Reading the interface of a nanobody designed against a CSD domain-containing protein

The target is a CSD domain-containing protein from Actinomycetes, or possibly one domain of it: MSERCEGIVQYFDRGKGYGFVVPIGQHDAIYVRREDIEGETRTLSEGQQVSFVIELGRGRFEARAVRP

The starting binder is a nanobody (VHH): QVQLVESGGALVQPGGSLRLSCAASGFTFRKHDMRWYRQAPGKEREWVAAISAGLGITTYEDSVKGRFTISRDDARNTVYLQMNSLKPEDTAVYYCAAHRYYLDLVTKEPVEEEHWGQGTQVTVSS

Computed backbone of the complex, before any changes:
């Protein structure tokens, strides 16, 4: 069971529907897919503060339930 | 040179315990998620447990939850699998793997790194 953590958006590609977020206090980014972003637009902006849970996906740990 | 070297595999009776270790060299261990897989004779390799880089988030395959514990020591470049209440069904070669998925900041494309160990045999038999 993963706790919700806060992080900063490193990158988000609106065309391809993926991005990377860096948890506060960490160096490494976590992959996020557009369908795992909450809200109507399901988009993120570089530098935006978000919260999320980290879960193991099919091939990697991913950010899920990402809240702008 | 990248290396992952598993150790600790042995023959053990049902109900017993083992601790597997996997020592890493040749890459930046602390940046990699670490995983254990296993492969029983005649079966496909299956994921067992994983621990994320950084925050150390752990997750387990359902059949091992409550019996197995993954941990890591970034200072020693080592990942561990503590296996308790072992069953004959746990008999397999256990593999350590390192995985990193990150953004190339110039190309803006994802980059994947993956490294595998050679495995250590665990046999649970009376």
């Amino acid at each position: 069971m993963s706790e919700r953590c806060e992080g900063i958006v490193q990158y988000f590609d609106r065309g391809k529907g993926y991005g990377f977020v860096v948890p506060i206090g960490q160096h490494d980014a976590i992959y996020v897919r557009r369908e795992d972003i909450e809200g109507e637009t399901r988009t993120l902006s570089e530098g935006q503060q978000v919260s999320f849970v980290i879960e193991l996906g099919r091939g990697r740990f991913e950010a899920r339930a990402v809240r702008p | 040179q990248v290396q992952l070297v598993e150790s600790g595999g042995a023959l053990v009776q049902p109900g017993g315990s083992l601790r597997l270790s996997c020592a890493a060299s040749g890459f930046t261990f602390r940046k990699h998620d670490m995983r254990w897989y296993r492969q029983a004779p005649g079966k496909e390799r299956e994921w067992v447990a994983a621990i994320s880089a950084g925050l150390g988030i752990t997750t387990y395959e359902d059949s091992v939850k409550g019996r197995f514990t993954i941990s890591r020591d970034d200072a020693r470049n080592t990942v561990y699998l503590q296996m308790n209440s072992l069953k004959p069904e746990d008999t397999a070669v256990y593999y350590c793997a390192a995985h990193r998925y990150y953004l190339d900041l110039v190309t803006k494309e994802p980059v994947e790194e993956e490294h595998w160990g050679q495995g250590t045999q665990v046999t649970v038999s009376s």

Numbering is sequential along each chain, not an antibody scheme. The site is mostly strands with adjoining loops. The binder's CDR3 covers target Y11, Y18, F20 and Y31 and reaches K16 and R60. CDR2 lies against target P23, Q26, I54, L56 and F61, while CDR1 meets target D28, G59 and F61. All structures and binding effects here are computed rather than measured, so they may be mistaken. Each design is compared with the template, the best sequence so far.

The first design is I57M+H99Q+L103V. In the template, binder I57 touches target I54 and F61, H99 touches target R60, and L103 touches target Y11 and F20. Predicted binding is greatly reduced. The binder has no reliable placement, so there are no new contacts to read, and no single replacement can be blamed.

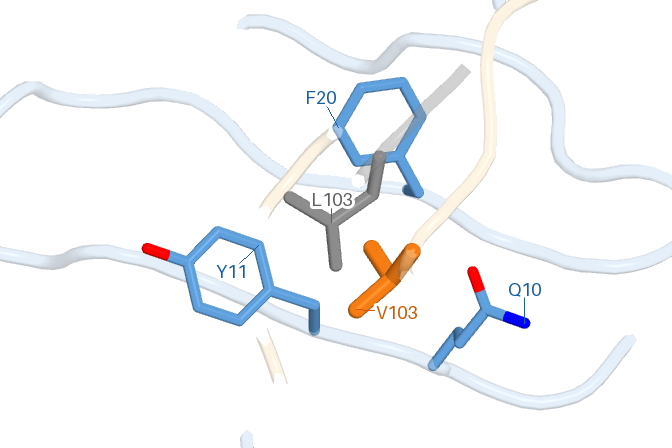
Binder L103V near target Q10, Y11 and F20, with the old side chain gray, the new one orange and target residues blue. These views use one predicted model apiece and draw its polar contacts as dashes; the discussion ignores those that don't recur across predictions.

In L55I+R100S+Y101M, the original L55 rests on target P23 and Q26, R100 has no lasting contact, and Y101 lies against target F20, Y31 and R60. The combination is predicted to be neutral, and the template stays. I55 and M101 keep the same partners and S100 remains free, suggesting that position 101 can do without a ring. Added contacts, including a salt bridge from binder E112 to target R60, bring no net gain.

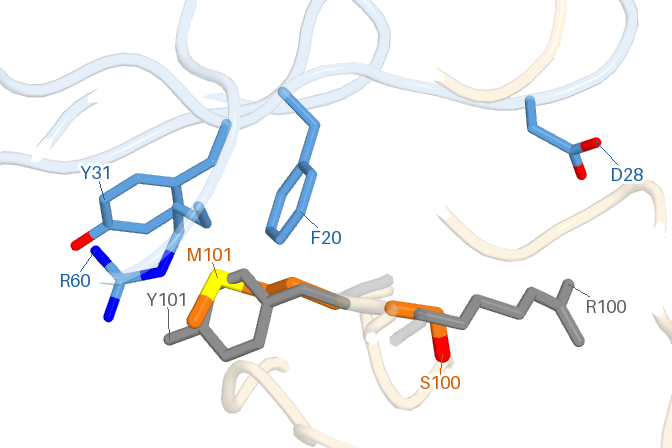
Binder Y101M+R100S with target F20, D28, Y31 and R60.

Y102R replaces a tyrosine that only grazes target F20. Predicted binding is essentially unchanged. Arginine grazes F20 too, so the position is probably too peripheral for the charge to matter.

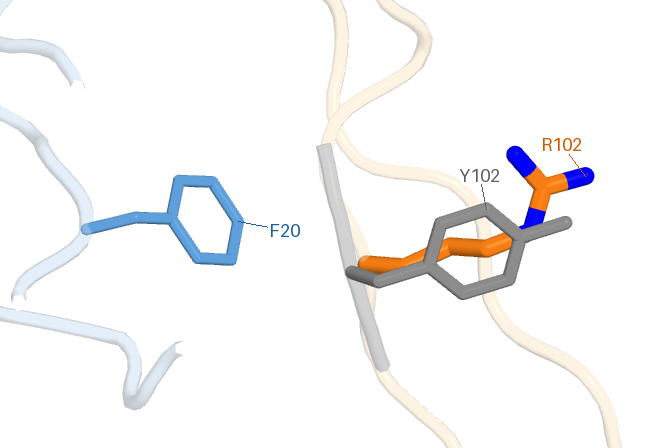
Binder Y102R beside target F20.

G54Q adds a side chain in CDR2, where glycine hardly reaches target Q26. Predicted affinity is higher, and this becomes the template. The glutamine packs against target P23, Q26 and I30 and hydrogen bonds to the backbone of target A29. Binder L55 trades target P23 for C5 and gains a backbone hydrogen bond to target Q26, while binder I57 picks up target S2. A long polar side chain plausibly fills space that glycine leaves empty.

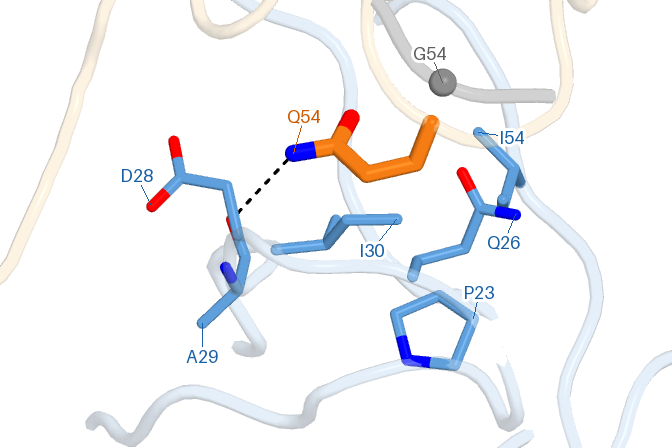
Binder G54Q among target P23, Q26, A29 and I30.

S52G removes a small CDR2 side chain that sits against target F61. This is predicted to be strongly deleterious. Glycine scarcely meets the ring, and the hydrogen bonds from binder Q54 and L55 to target A29 and Q26 disappear. Lost packing and a more flexible loop could both contribute.

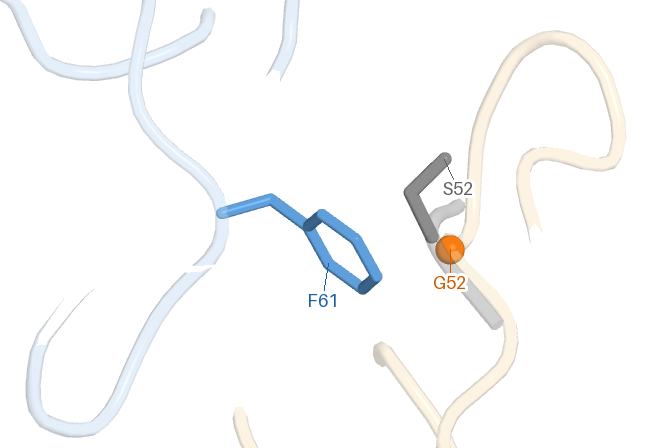
Binder S52G beside target F61.

Y102F takes the hydroxyl off the tyrosine at the edge of target F20. The replacement is predicted to be neutral and is not kept. Contact stays marginal, so the hydroxyl appears to contribute little.

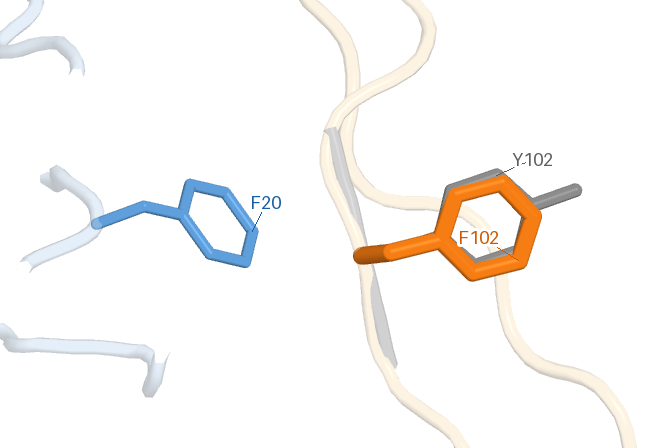
Binder Y102F beside target F20.

I57N puts an amide where isoleucine contacts target S2 and I54. Predicted affinity is much lower. Asparagine retains only target I54, and binder L55 gains contact with that residue but loses its hydrogen bond to target Q26. A polar group is probably a poor partner for this hydrocarbon surface.

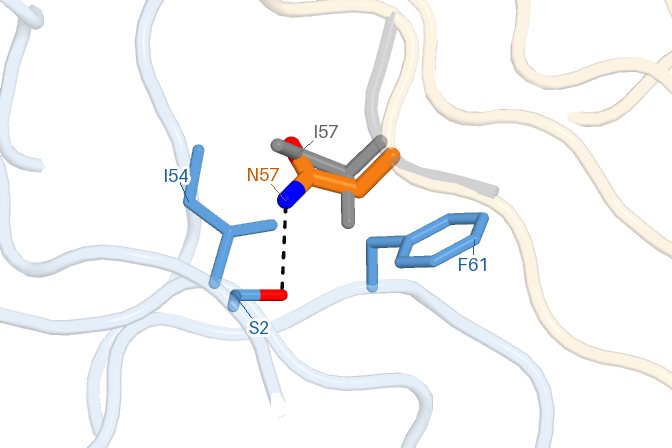
Binder I57N with target S2, I54 and F61.

S52W swaps the serine on target F61 for the largest side chain. Predicted binding is reduced. Tryptophan reaches target P23, I30, I54 and F61, but binder Q54 loses target P23, I30 and its bond to A29. The rigid ring seems to take over the glutamine's space without fitting well enough to compensate.

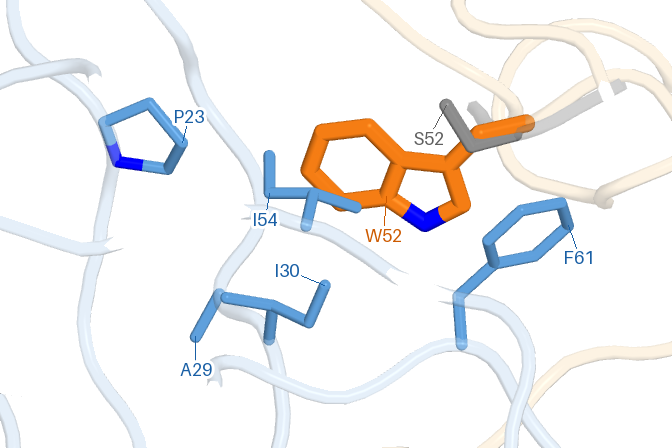
Binder S52W among target P23, A29, I30, I54 and F61.

L55I now comes alone, at a leucine that touches target C5 and Q26 and makes a backbone hydrogen bond to the latter. It is predicted to be deleterious. Isoleucine keeps both neighbors and adds target P23, but the bond is gone. The starting template lacks that bond, which may explain why the earlier combination containing L55I is tolerated.

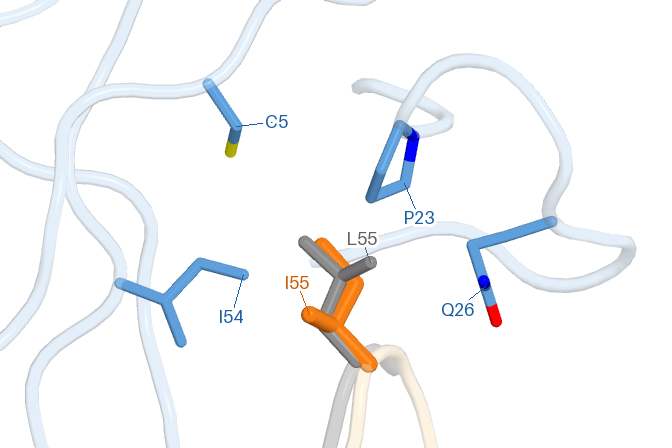
Binder L55I with target C5, P23, Q26 and I54.

I57M places a longer, unbranched side chain where isoleucine meets target S2 and I54. Predicted affinity is lower. Methionine holds only target I54, while binder Q54 loses its bond to target A29 and binder Y101 loses target F20. Shape apparently matters here as well as hydrophobicity.

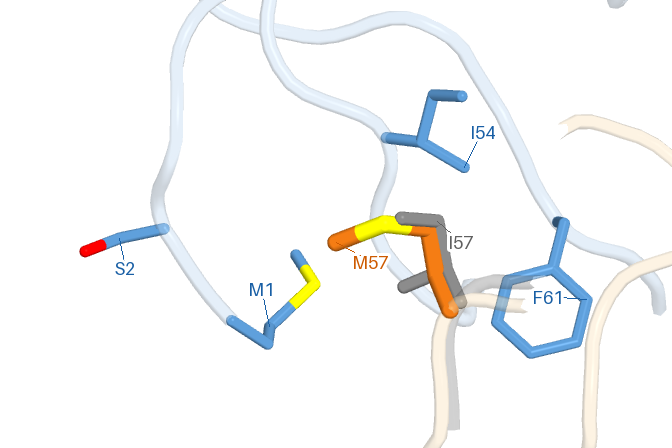
Binder I57M with target M1, S2, I54 and F61.

Q54Y+T59L+Y101Q changes the glutamine on target P23, Q26, A29 and I30, the threonine on target L56 and F61, and the tyrosine on target F20, Y31 and R60. Predicted binding is sharply reduced. Y54 keeps only target Q26, although L59 adds target M1 and E55. Q101 retains target R60 and bonds to the F61 backbone, but leaves F20 and Y31. The losses at binder positions 54 and 101 are plausible causes, though they cannot be separated.

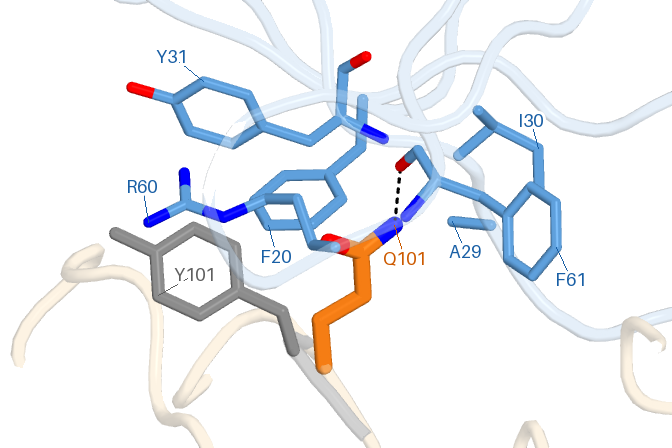
Binder Y101Q with target F20, Y31, R60 and F61.

S52M+Y101I+Y102F replaces the serine on target F61, the tyrosine on target F20, Y31 and R60, and the tyrosine skimming F20. The set is predicted to be beneficial and becomes the template. M52 spans target I30, I54 and F61, I101 keeps the tyrosine's partners, and F102 stays peripheral. Binder P110 gains target Y31, and E112 forms a salt bridge with target R60. Binder Q54 loses the same contacts as with S52W and now meets target D28, so those contacts are not indispensable. Flexible methionine may fit where tryptophan does not, but the credit belongs to the combination.

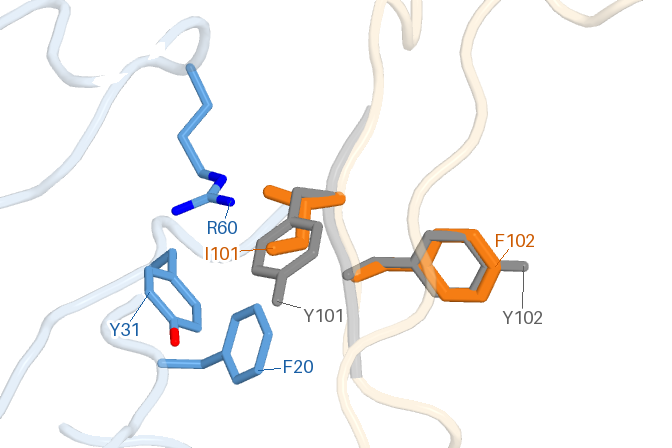
Binder Y101I+Y102F with target F20, Y31 and R60.

E114D shortens a CDR3 residue with no persistent target contact. Predicted affinity is about the same. Aspartate also stays off the target and preserves the charge, which probably explains the indifference.

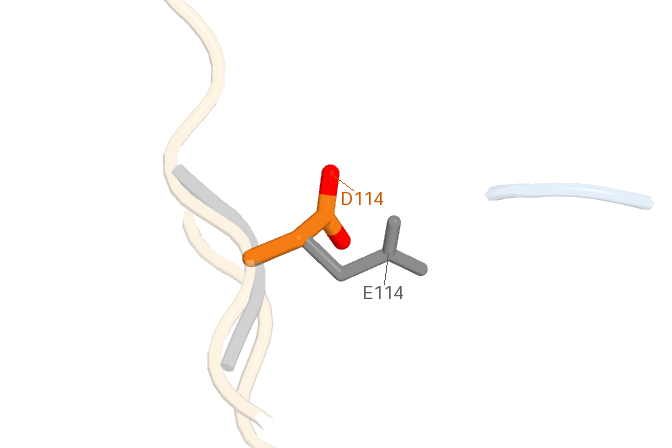
Binder E114D, with no target residue close enough to draw.

H32N alters a CDR1 residue that has no regular partner on the target. Predicted binding is unchanged, as is the template. Asparagine finds no partner either, consistent with a position outside the interface.

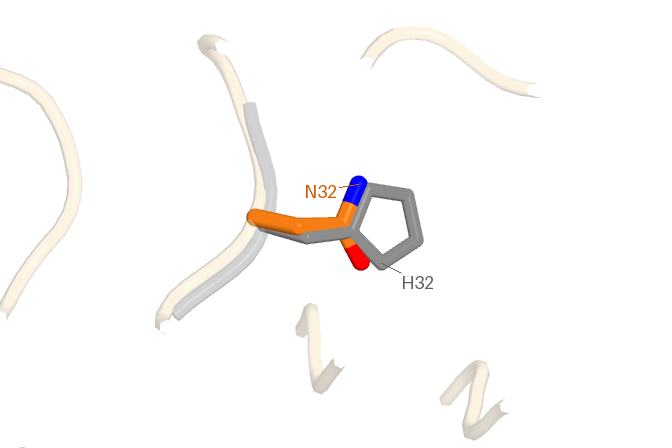
Binder H32N, with no target residue in range.

Q54N+K108W+E112V acts on a glutamine that packs against and hydrogen bonds to target D28, a lysine that lies on target Y11 with a backbone bond to Y18, and the glutamate paired with target R60. Together they are predicted to be deleterious. N54 keeps its hydrogen bond without the packing, and W108 preserves the lysine's contacts. V112 cannot form the salt bridge, and binder P110 loses target Y31. The missing charge pair is a reasonable suspect, but it is not isolated.

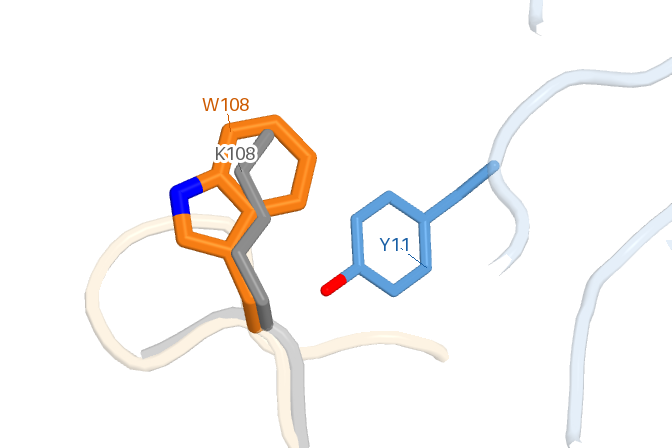
Binder K108W beside target Y11.

A53S adds a hydroxyl to a CDR2 alanine with no stable target contact. Predicted binding is improved, and the replacement is carried forward. Serine makes no stable contact either, but neighboring Q54 gains packing on target Q26 and a hydrogen bond to the backbone of target D28. The effect may be indirect, through the shape of the loop.

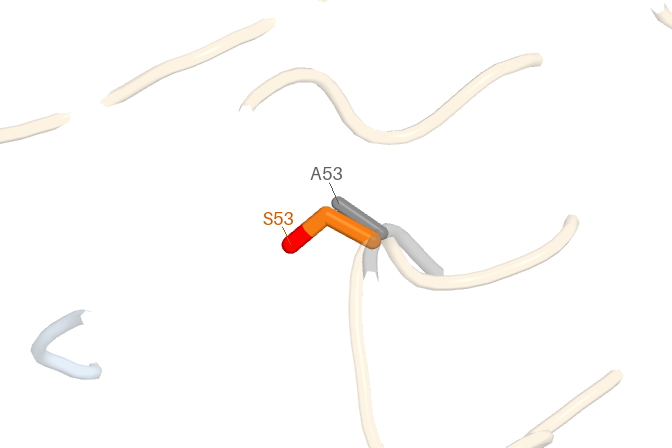
Binder A53S, with no target residue near enough to show.

In K31F+D33N+L55N, the template's K31 forms a salt bridge with target D28, D33 touches target F61, and L55 rests on target P23 and Q26. Predicted affinity is far lower. F31 hardly reaches target D28, N33 keeps its contact, and N55 bonds to target Q26 but leaves P23. Binder M52 also loses target I30, and Q54 trades its backbone partner, target D28, for H27. Losing both a charge pair and nonpolar packing probably outweighs the new bonds.

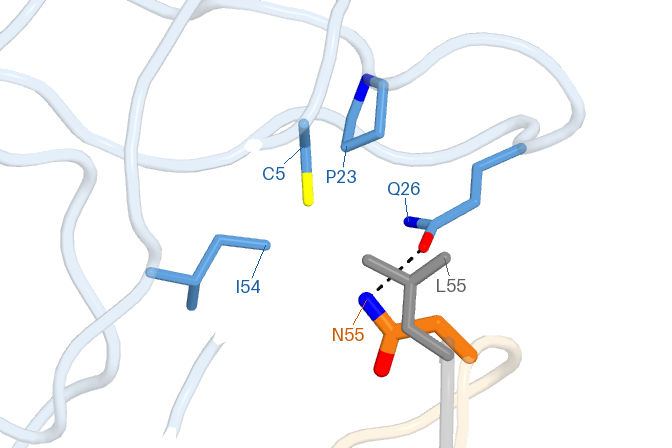
Binder L55N with target C5, P23, Q26 and I54.

K31H+I101Y+F102Y replaces the lysine paired with target D28 and restores tyrosines at the position on target F20, Y31 and R60 and at its peripheral neighbor. This is predicted to be strongly deleterious. H31 only brushes target D28, while the tyrosines keep their positions' contacts. Binder Q54 loses its bond to the target D28 backbone, P110 loses target Y31, and E112 loses its salt bridge to target R60. Both designs lacking K31 fare badly, which hints at its value, though neither changes it alone.

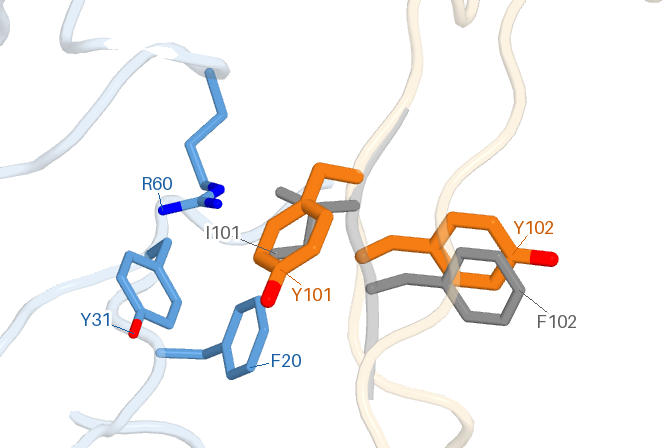
Binder I101Y+F102Y with target F20, Y31 and R60.

The best design overall carries S52M+A53S+G54Q+Y101I+Y102F, with a confidently modelled interface and predicted affinity far higher than at the start: QVQLVESGGALVQPGGSLRLSCAASGFTFRKHDMRWYRQAPGKEREWVAAIMSQLGITTYEDSVKGRFTISRDDARNTVYLQMNSLKPEDTAVYYCAAHRIFLDLVTKEPVEEEHWGQGTQVTVSS

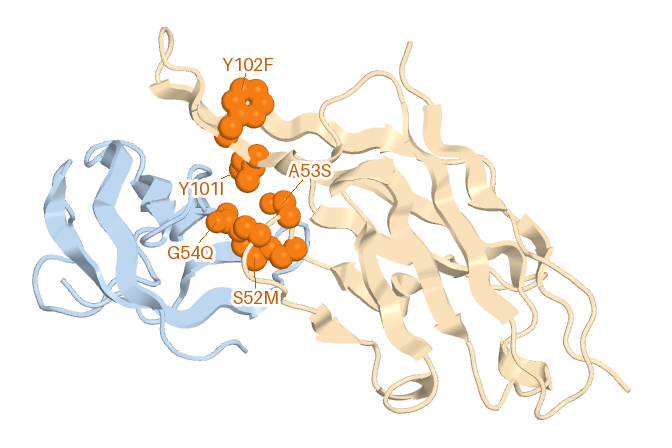
The final complex, with the target pale blue, the binder pale orange and side chains that differ from the start as orange spheres.

The predictions favor a CDR2 that covers the target's nonpolar patch with well-fitting aliphatic side chains: M52 on target I30, I54 and F61, L55 on target P23, and I57 on target I54. Beside them, they favor a long polar Q54 that reaches the target backbone, apparently helped by S53. Binder D33, W47, A50 and T59 complete the cover of target L56 and F61, and R35 and H99 bond to the backbone of target G59, though none of these is tested alone.

On the target's aromatic face, the favored design presents nonpolar I101, L103 and P110, along with K108. Complementary charges surround the packing: binder K31 with target D28, E109 with target K16, and E112 with target R60. That last pair appears whenever Y101 is replaced, whatever the outcome, so it is not sufficient by itself. Binder positions 32, 102 and 114 tolerate the replacements tried. The predictions argue against glycine or tryptophan at 52, isoleucine at 55, and asparagine or methionine at 57. Less certainly, since the evidence comes from combinations, they also disfavor a polar residue at 101 and removing the charge at 31 or 112.